The target is a DUF892 family protein, and the binder is a helical minibinder of 88 residues. The site is a mostly helical surface on which nonpolar side chains lie among charged and polar ones.

Target sequence: MPGDAMFQRDYIERLIEECARVLSRALELRRGRQLEPALNQVRQAEEELIGPLRRVLERLEPSSAVEVAGAAQLDRVRMYAALLGEEGLIYHAMQNSASAFLCCRRSLELYAALSLARVQLDQAELEQIHVLMGSLDLSELDERYAQELRRLTTGGRGGSR

Starting binder sequence: SVEDERVIAEIRDGIGAYWADKEKNPGISKAAKVAQLAVLRDKAKRGAKKARARLKASPTASTRSEYETLFRLFKDLTAQIGIVEDEN

Co-folded model of the target and the binder:
């Protein structure tokens, strides 16, 4: 029924808005060197956000996860990629290189998979991608994801065509 | 082709309906979830078979893309069924 679909979308939108506020707060905490509170908030938001998608996002390669999550869930996946990216930056600030790498890589892989699925990423997402790409070597990613990330970041620079 | 694009859209709409049903009915059984996904998986399989025939007859960027999309949908839905079957 239309009311059921409307209720589901409203819930997801409110959840994403809450996660966006958490993300902004965590970024401020990280910049202020309050790393444990930042990490706790981000990880809690991730848990609340991904719920039924957890196994999909954990077990499938990113492009497959995006496809089976479906169009109605892609904003949820976008917010998850953003939270993972911030988690990676927090771990980097904590000098936890292993966790930083894993989170940054997964964030970039999800962003690339979203772009390959024709999701139009916004300016804030592109800015985060740029920051995250500076924190690892793209050779660590599957080449199709690395190629898409290069396209996304040089497209803004290389728009001379 | 128009038919291949329609089938792709129908499968994607069905994936959306699956998640909406799961959210609305958290107690939905594993068997019911698998059955719902299997309908979509089988549609993707049949669609991929037809799209492959069109690709063979007229190999264009469009026929290739449509076939690859349907084949990927089939594989992805098969993997999702496996994830659901592994749930406790």
């Amino acid at each position: 029924m239309p009311g059921d679909a409307m209720f589901q979308r409203d819930y997801i939108e409110r959840l994403i808005e809450e996660c966006a506020r958490v993300l902004s707060r965590a970024l401020e905490l990280r910049r202020g060197r309050q790393l444990e509170p930042a990490l706790n908030q981000v990880r809690q938001a991730e848990e609340e956000l991904i719920g039924p998608l957890r196994r999909v996002l954990e077990r499938l390669e990113p492009s497959s996860a995006v496809e089976v999550a479906g169009a109605a869930q892609l904003d949820r996946v976008r917010m998850y990629a953003a939270l993972l990216g911030e988690e990676g930056l927090i771990y980097h600030a904590m000098q936890n290189s292993a966790s930083a790498f894993l989170c940054c890589r997964r964030s970039l892989e999800l962003y690339a998979a979203l772009s390959l699925a024709r999701v139009q990423l916004d300016q804030a997402e592109l800015e985060q991608i740029h920051v995250l790409m500076g924190s690892l070597d793209l050779s660590e990613l599957d080449e199709r994801y690395a190629q898409e990330l290069r396209r996304l970041t040089t497209g803004g620079r290389g728009g001379s065509r | 082709s128009v038919e291949d694009e329609r089938v792709i859209a129908e499968i994607r709409d069905g994936i959306g309906a699956y998640w909406a049903d799961k959210e609305k009915n958290p107690g939905i059984s594993k068997a019911a979830k698998v059955a719902q996904l299997a309908v979509l998986r089988d549609k993707a399989k049949r669609g991929a078979k037809k799209a492959r025939a069109r690709l063979k007859a007229s190999p264009t960027a469009s026929t290739r893309s449509e076939y690859e999309t349907l084949f990927r949908l089939f594989k992805d839905l098969t993997a999702q069924i496996g994830i659901v079957e592994d749930e406790n």

The target's P52, L53, V56, L60, V68 and A69 supply the nonpolar part of the site, while Q8, R55, R59, S64, E67 and R76 offer hydrogen bonds and charges. The starting binder meets this surface with helices 1 and 3. Every structure described here, and every gain, loss or unchanged result, is computed rather than measured.

## Trial 1: I to R at position 28

Following the edit of I to R at position 28, the complex is predicted to be far less stable. The binder's I28 lies in a loop and has no lasting contact with the target, yet with arginine the binder can no longer be placed reliably. The contacts do not explain this, and the starting design remains the running best.

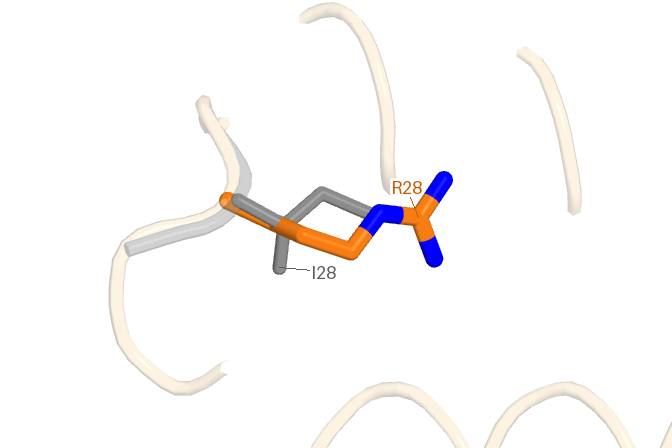
I to R at position 28, overlaid on the earlier pose, with the old side chain gray and the new one orange; target residues, blue in these close-ups, are too distant to appear. In every panel, a dashed line is a polar contact in that particular model; the discussion ignores those that don't recur across predictions.

## Trial 2: F to H at position 74

Changing F to H at position 74 renders the binder more potent in its predicted binding. Neither side chain at this helix 3 position keeps a contact with the target. The smaller, more polar ring may act indirectly, through the binder's own structure. This design becomes the running best.

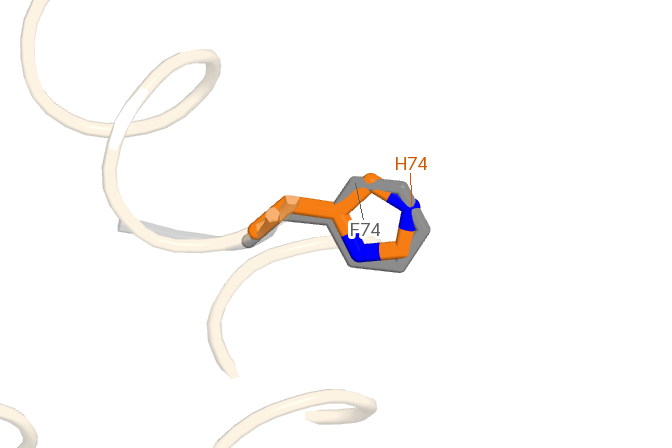
F to H at position 74, with no target residue near enough to draw.

## Trial 3: I to V at position 83

With I to V at position 83, predicted affinity falls sharply. The binder's I83, in helix 3, rests against the target's R55, R59 and L60, whereas the valine variant has no dependable binding arrangement. Valine is one carbon smaller, and this version of the binder may be unable to spare even a little packing. The edit is dropped.

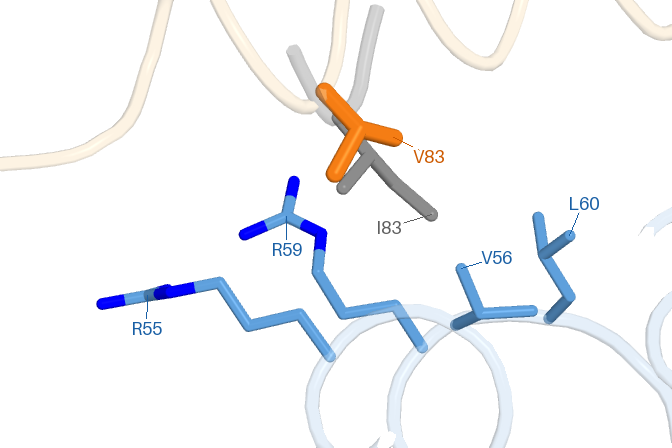
I to V at position 83, beside the target's R55, V56, R59 and L60.

## Trial 4: E to K at position 23

After E to K at position 23, the modelled complex is much less stable. In helix 1, the binder's E23 forms a hydrogen bond with the target's Q8 and a salt bridge with its R76. With lysine, the binder's placement becomes uncertain, plausibly because reversing the charge turns attraction to R76 into repulsion. E23 stays.

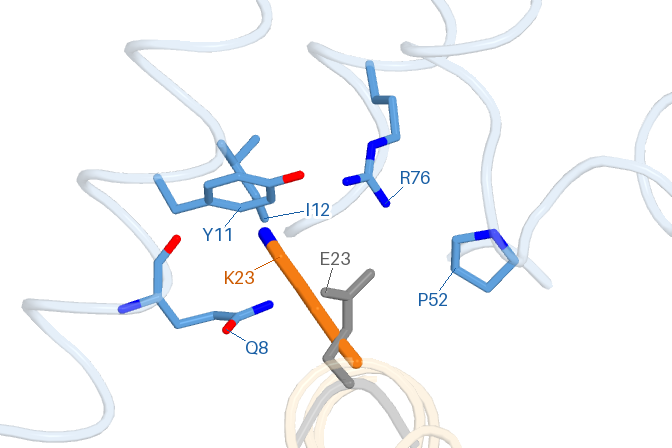
E to K at position 23, overlaid on the earlier pose, with the target's Q8, Y11, I12, P52 and R76.

## Trial 5: D to F at position 76

The edit of D to F at position 76 is predicted to make the binder far less potent. The binder's D76, in helix 3, sits against the target's S64 and hydrogen bonds to it. Phenylalanine cannot make that bond and needs more room, either of which could explain why no convincing complex emerges. The running best is unchanged.

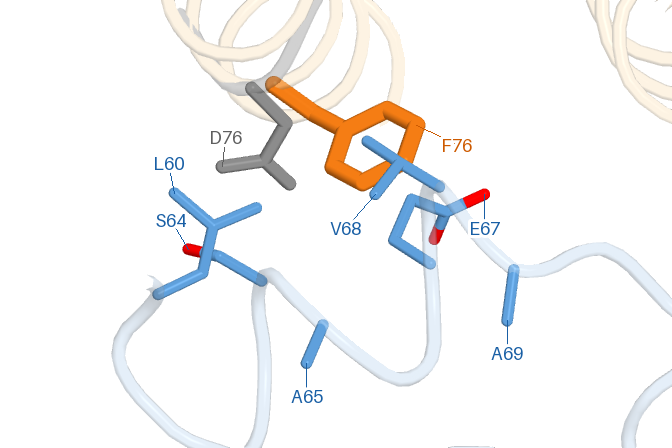
D to F at position 76, overlaid on the earlier pose, near the target's L60, S64, E67 and V68.

## Trial 6: L to I at position 77

Computed affinity drops steeply with L to I at position 77. The binder's L77 only grazes the target's V68, so direct contact hardly explains why the variant lacks a reliable pose. Isoleucine branches closer to the backbone and may fit helix 3 less comfortably. Leucine is retained.

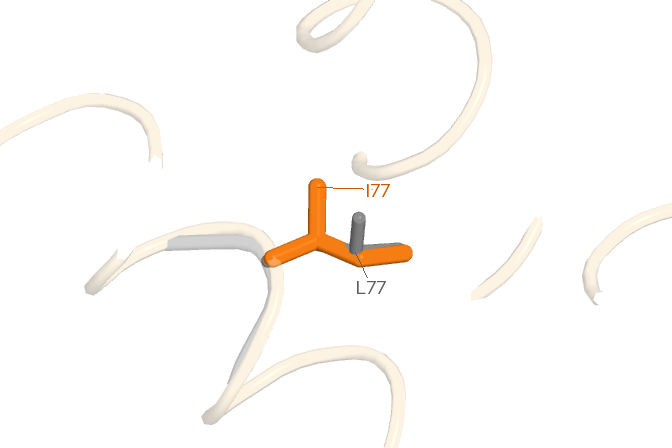
L to I at position 77, overlaid on the earlier pose, with no target residue within drawing range.

## Trial 7: W to V at position 19

Following W to V at position 19, the predicted complex is far less stable. The binder's W19, in helix 1, lies against the target's P52, L53 and V56 and hydrogen bonds to the backbone at V68 and A69. Valine has neither the broad ring nor its NH donor, which probably explains why the variant cannot be positioned with confidence. W19 is kept.

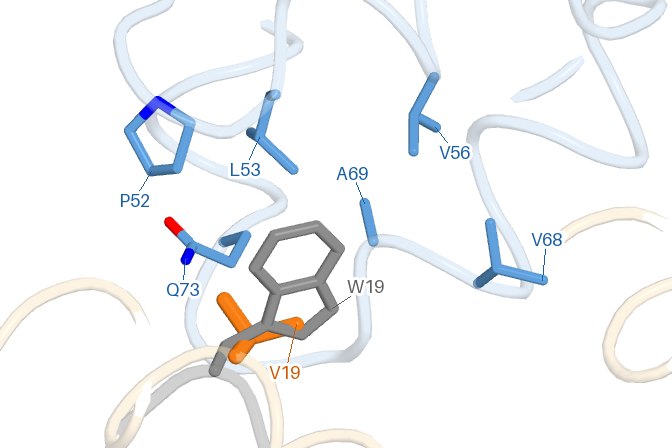
W to V at position 19, overlaid on the earlier pose, among the target's P52, L53, V56, V68, A69 and Q73.

## Trial 8: D to N at position 76

Changing D to N at position 76 renders the binder far more potent in its modelled binding. Asparagine preserves the packing and hydrogen bond with the target's S64 and adds a hydrogen bond to its E67. The likely advantage is that an amide of similar size can donate a hydrogen bond to a glutamate that aspartate would repel.

Other contacts shift too. The binder's E23, R72 and E87 gain packing against the target's P52, E67 and R55, respectively, while the binder's R12 loses its salt bridge to E67. The running best now carries H74 and N76.

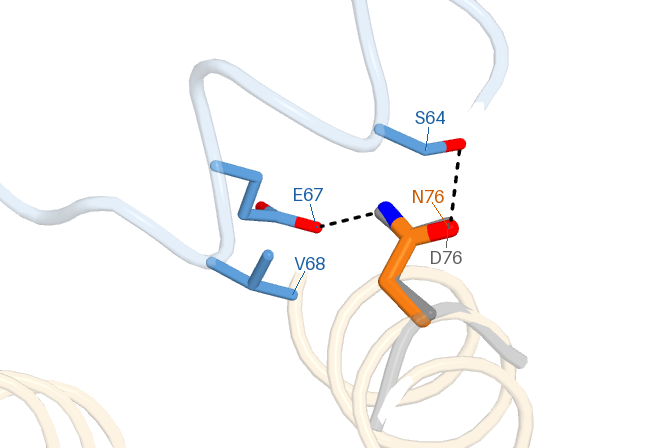
D to N at position 76, with the target's S64, E67 and V68.

## Trial 9: E to L at position 87

With E to L at position 87, expected affinity is much lower. Both side chains at this binder loop position lean on the target's R55, but leucine offers no negative charge to complement it, which may be the cost. Elsewhere, the binder's E23 loses contact with the target's P52. The edit is discarded.

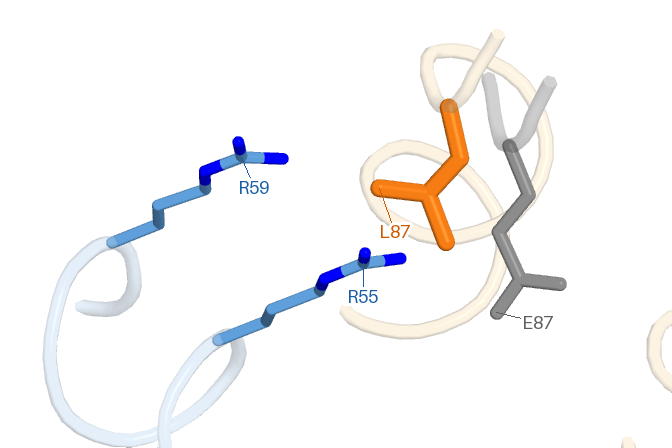
E to L at position 87, beside the target's R55 and R59.

## Trial 10: L to E at position 73

After L to E at position 73, the computed complex is far less stable. The binder's L73, in helix 3, packs against the target's E67, and the glutamate variant has no trustworthy pose. Bringing two negative charges together is a likely cause. L73 remains.

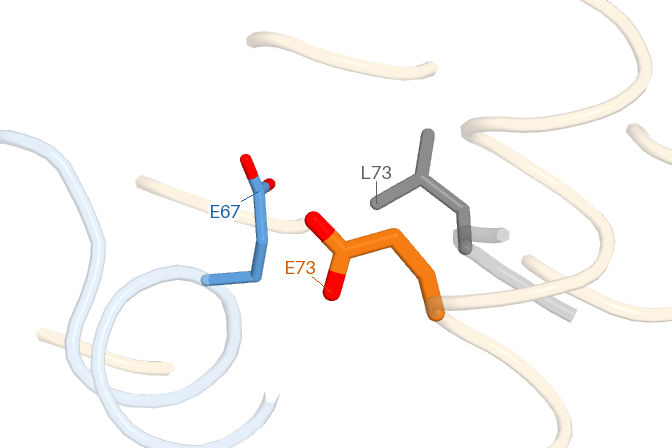
L to E at position 73, next to the target's E67.

## Trial 11: A to N at position 20

The edit of A to N at position 20 leaves the binder less potent in its predicted binding. The backbone of the binder's A20, in helix 1, hydrogen bonds to the target's Q8. Asparagine touches Q8 without that bond, and the binder's E23 no longer packs against the target's P52, suggesting a disturbed local fit. Alanine stays.

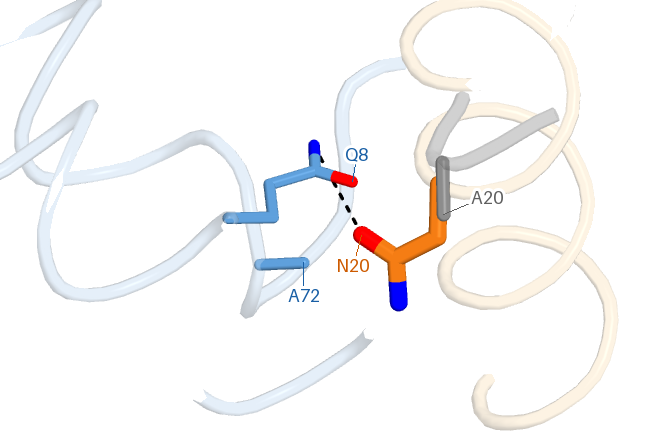
A to N at position 20, with the target's Q8 and A72.

## Trial 12: K to V at position 22

Predicted affinity rises with K to V at position 22. Both side chains at this helix 1 position contact the target's P52, so no new partner accounts for the gain. A compact, nonpolar valine may suit the proline ring better than a flexible, charged lysine. V22 joins H74 and N76 in the running best.

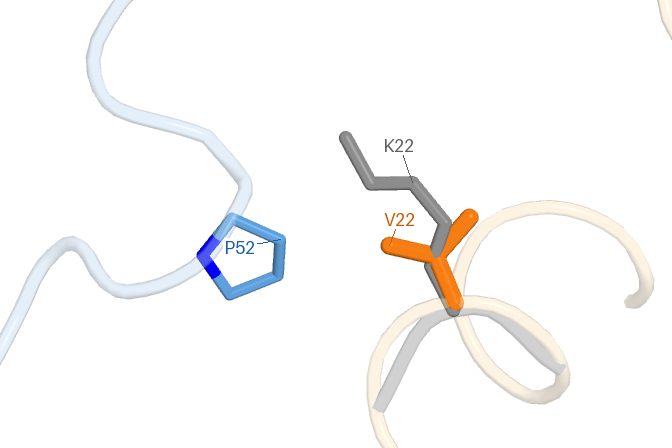
K to V at position 22, beside the target's P52.

## Trial 13: I to V at position 83, revisited

Following I to V at position 83, the modelled complex is about as stable as before. Valine keeps isoleucine's contacts with the target's R55, R59 and L60. The same edit is very costly in trial 3, so the binder that now carries N76 and V22 may better tolerate a smaller side chain here. With nothing gained, the running best keeps I83.

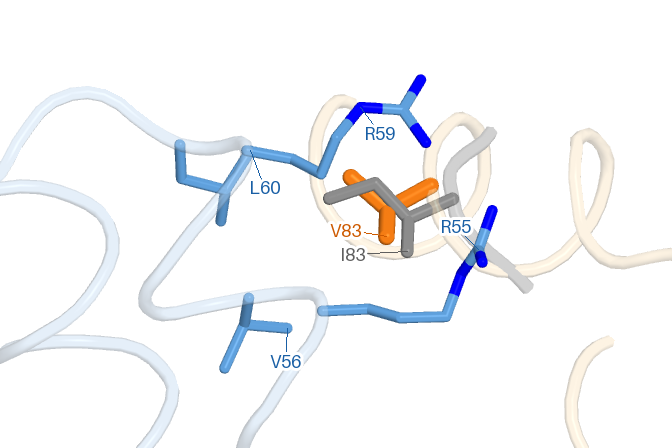
I to V at position 83, with the target's R55, V56, R59 and L60.

## Trial 14: L to E at position 73, revisited

Changing L to E at position 73 again renders the binder far less potent in the prediction. Leucine's packing against the target's E67 disappears, and glutamate finds no steady partner, although the binder's N76 gains contact with the target's V68. Lost packing and charge repulsion would fit both trials at this position. The edit is not carried forward.

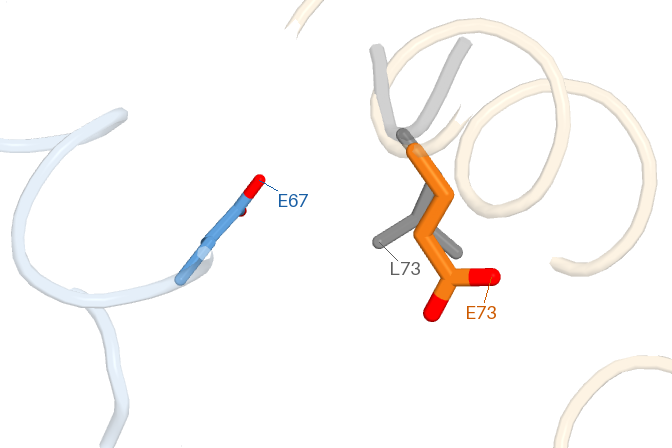
L to E at position 73, shown with the target's E67.

## Trial 15: A to L at position 20

With A to L at position 20, computed affinity is roughly level. The binder's A20 now only brushes the target's Q8, while leucine packs against both D4 and Q8. There appears to be room for a larger side chain, but the added contact brings no clear benefit, and the running best stands.

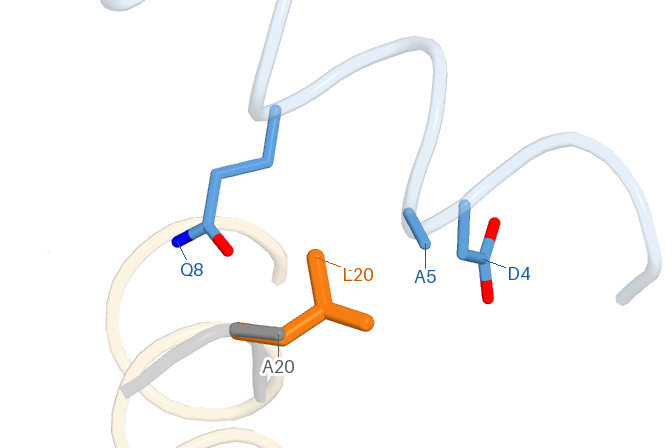
A to L at position 20, near the target's D4, A5 and Q8.

## What the target favors

The best design overall comes from trial 12 and combines F to H at position 74, D to N at position 76 and K to V at position 22. It is predicted to bind far better than the starting design, and its interface is modelled with confidence.

Final binder sequence: SVEDERVIAEIRDGIGAYWADVEKNPGISKAAKVAQLAVLRDKAKRGAKKARARLKASPTASTRSEYETLFRLHKNLTAQIGIVEDEN

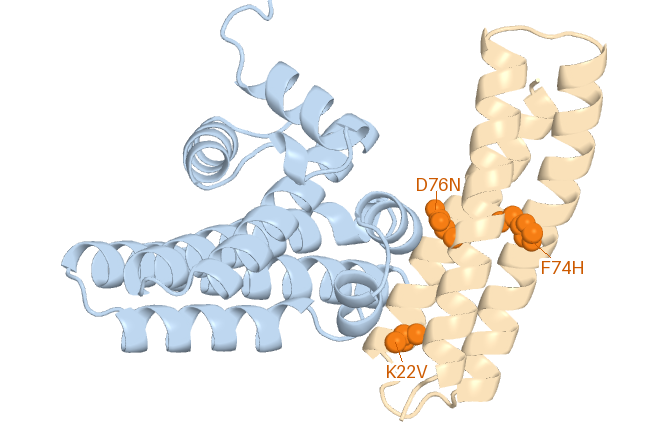
The whole final complex, with the target pale blue, the binder pale orange and the side chains that differ from the start as orange spheres.

On binder helix 1, the predictions favor tryptophan at 19, covering the target's nonpolar patch around P52, L53 and V56 and hydrogen bonding to the nearby backbone. They also favor a compact nonpolar valine at 22 against the target's P52, and a negative glutamate at 23 opposite its R76.

On helix 3, they favor leucine at 73 against the target's E67 and a neutral amide at 76 that bonds to both S64 and E67. Histidine is preferred to phenylalanine at 74, for reasons the contacts do not reveal. At 83, isoleucine is the safer nonpolar partner for the target's R55, R59 and L60, and glutamate is preferred to leucine at loop position 87. The binder's R72 and D86 form salt bridges with the target's E67 and R59, respectively, and its Q80 rests on the target's V68, though no trial tests these positions.

The predictions argue against negative charge at binder positions 73 and 76, a bulky ring at 76, positive charge at 23 and a small side chain at 19. They also disfavor asparagine at 20, arginine at 28 and isoleucine at 77, so a position with little or no target contact should not be assumed free to change.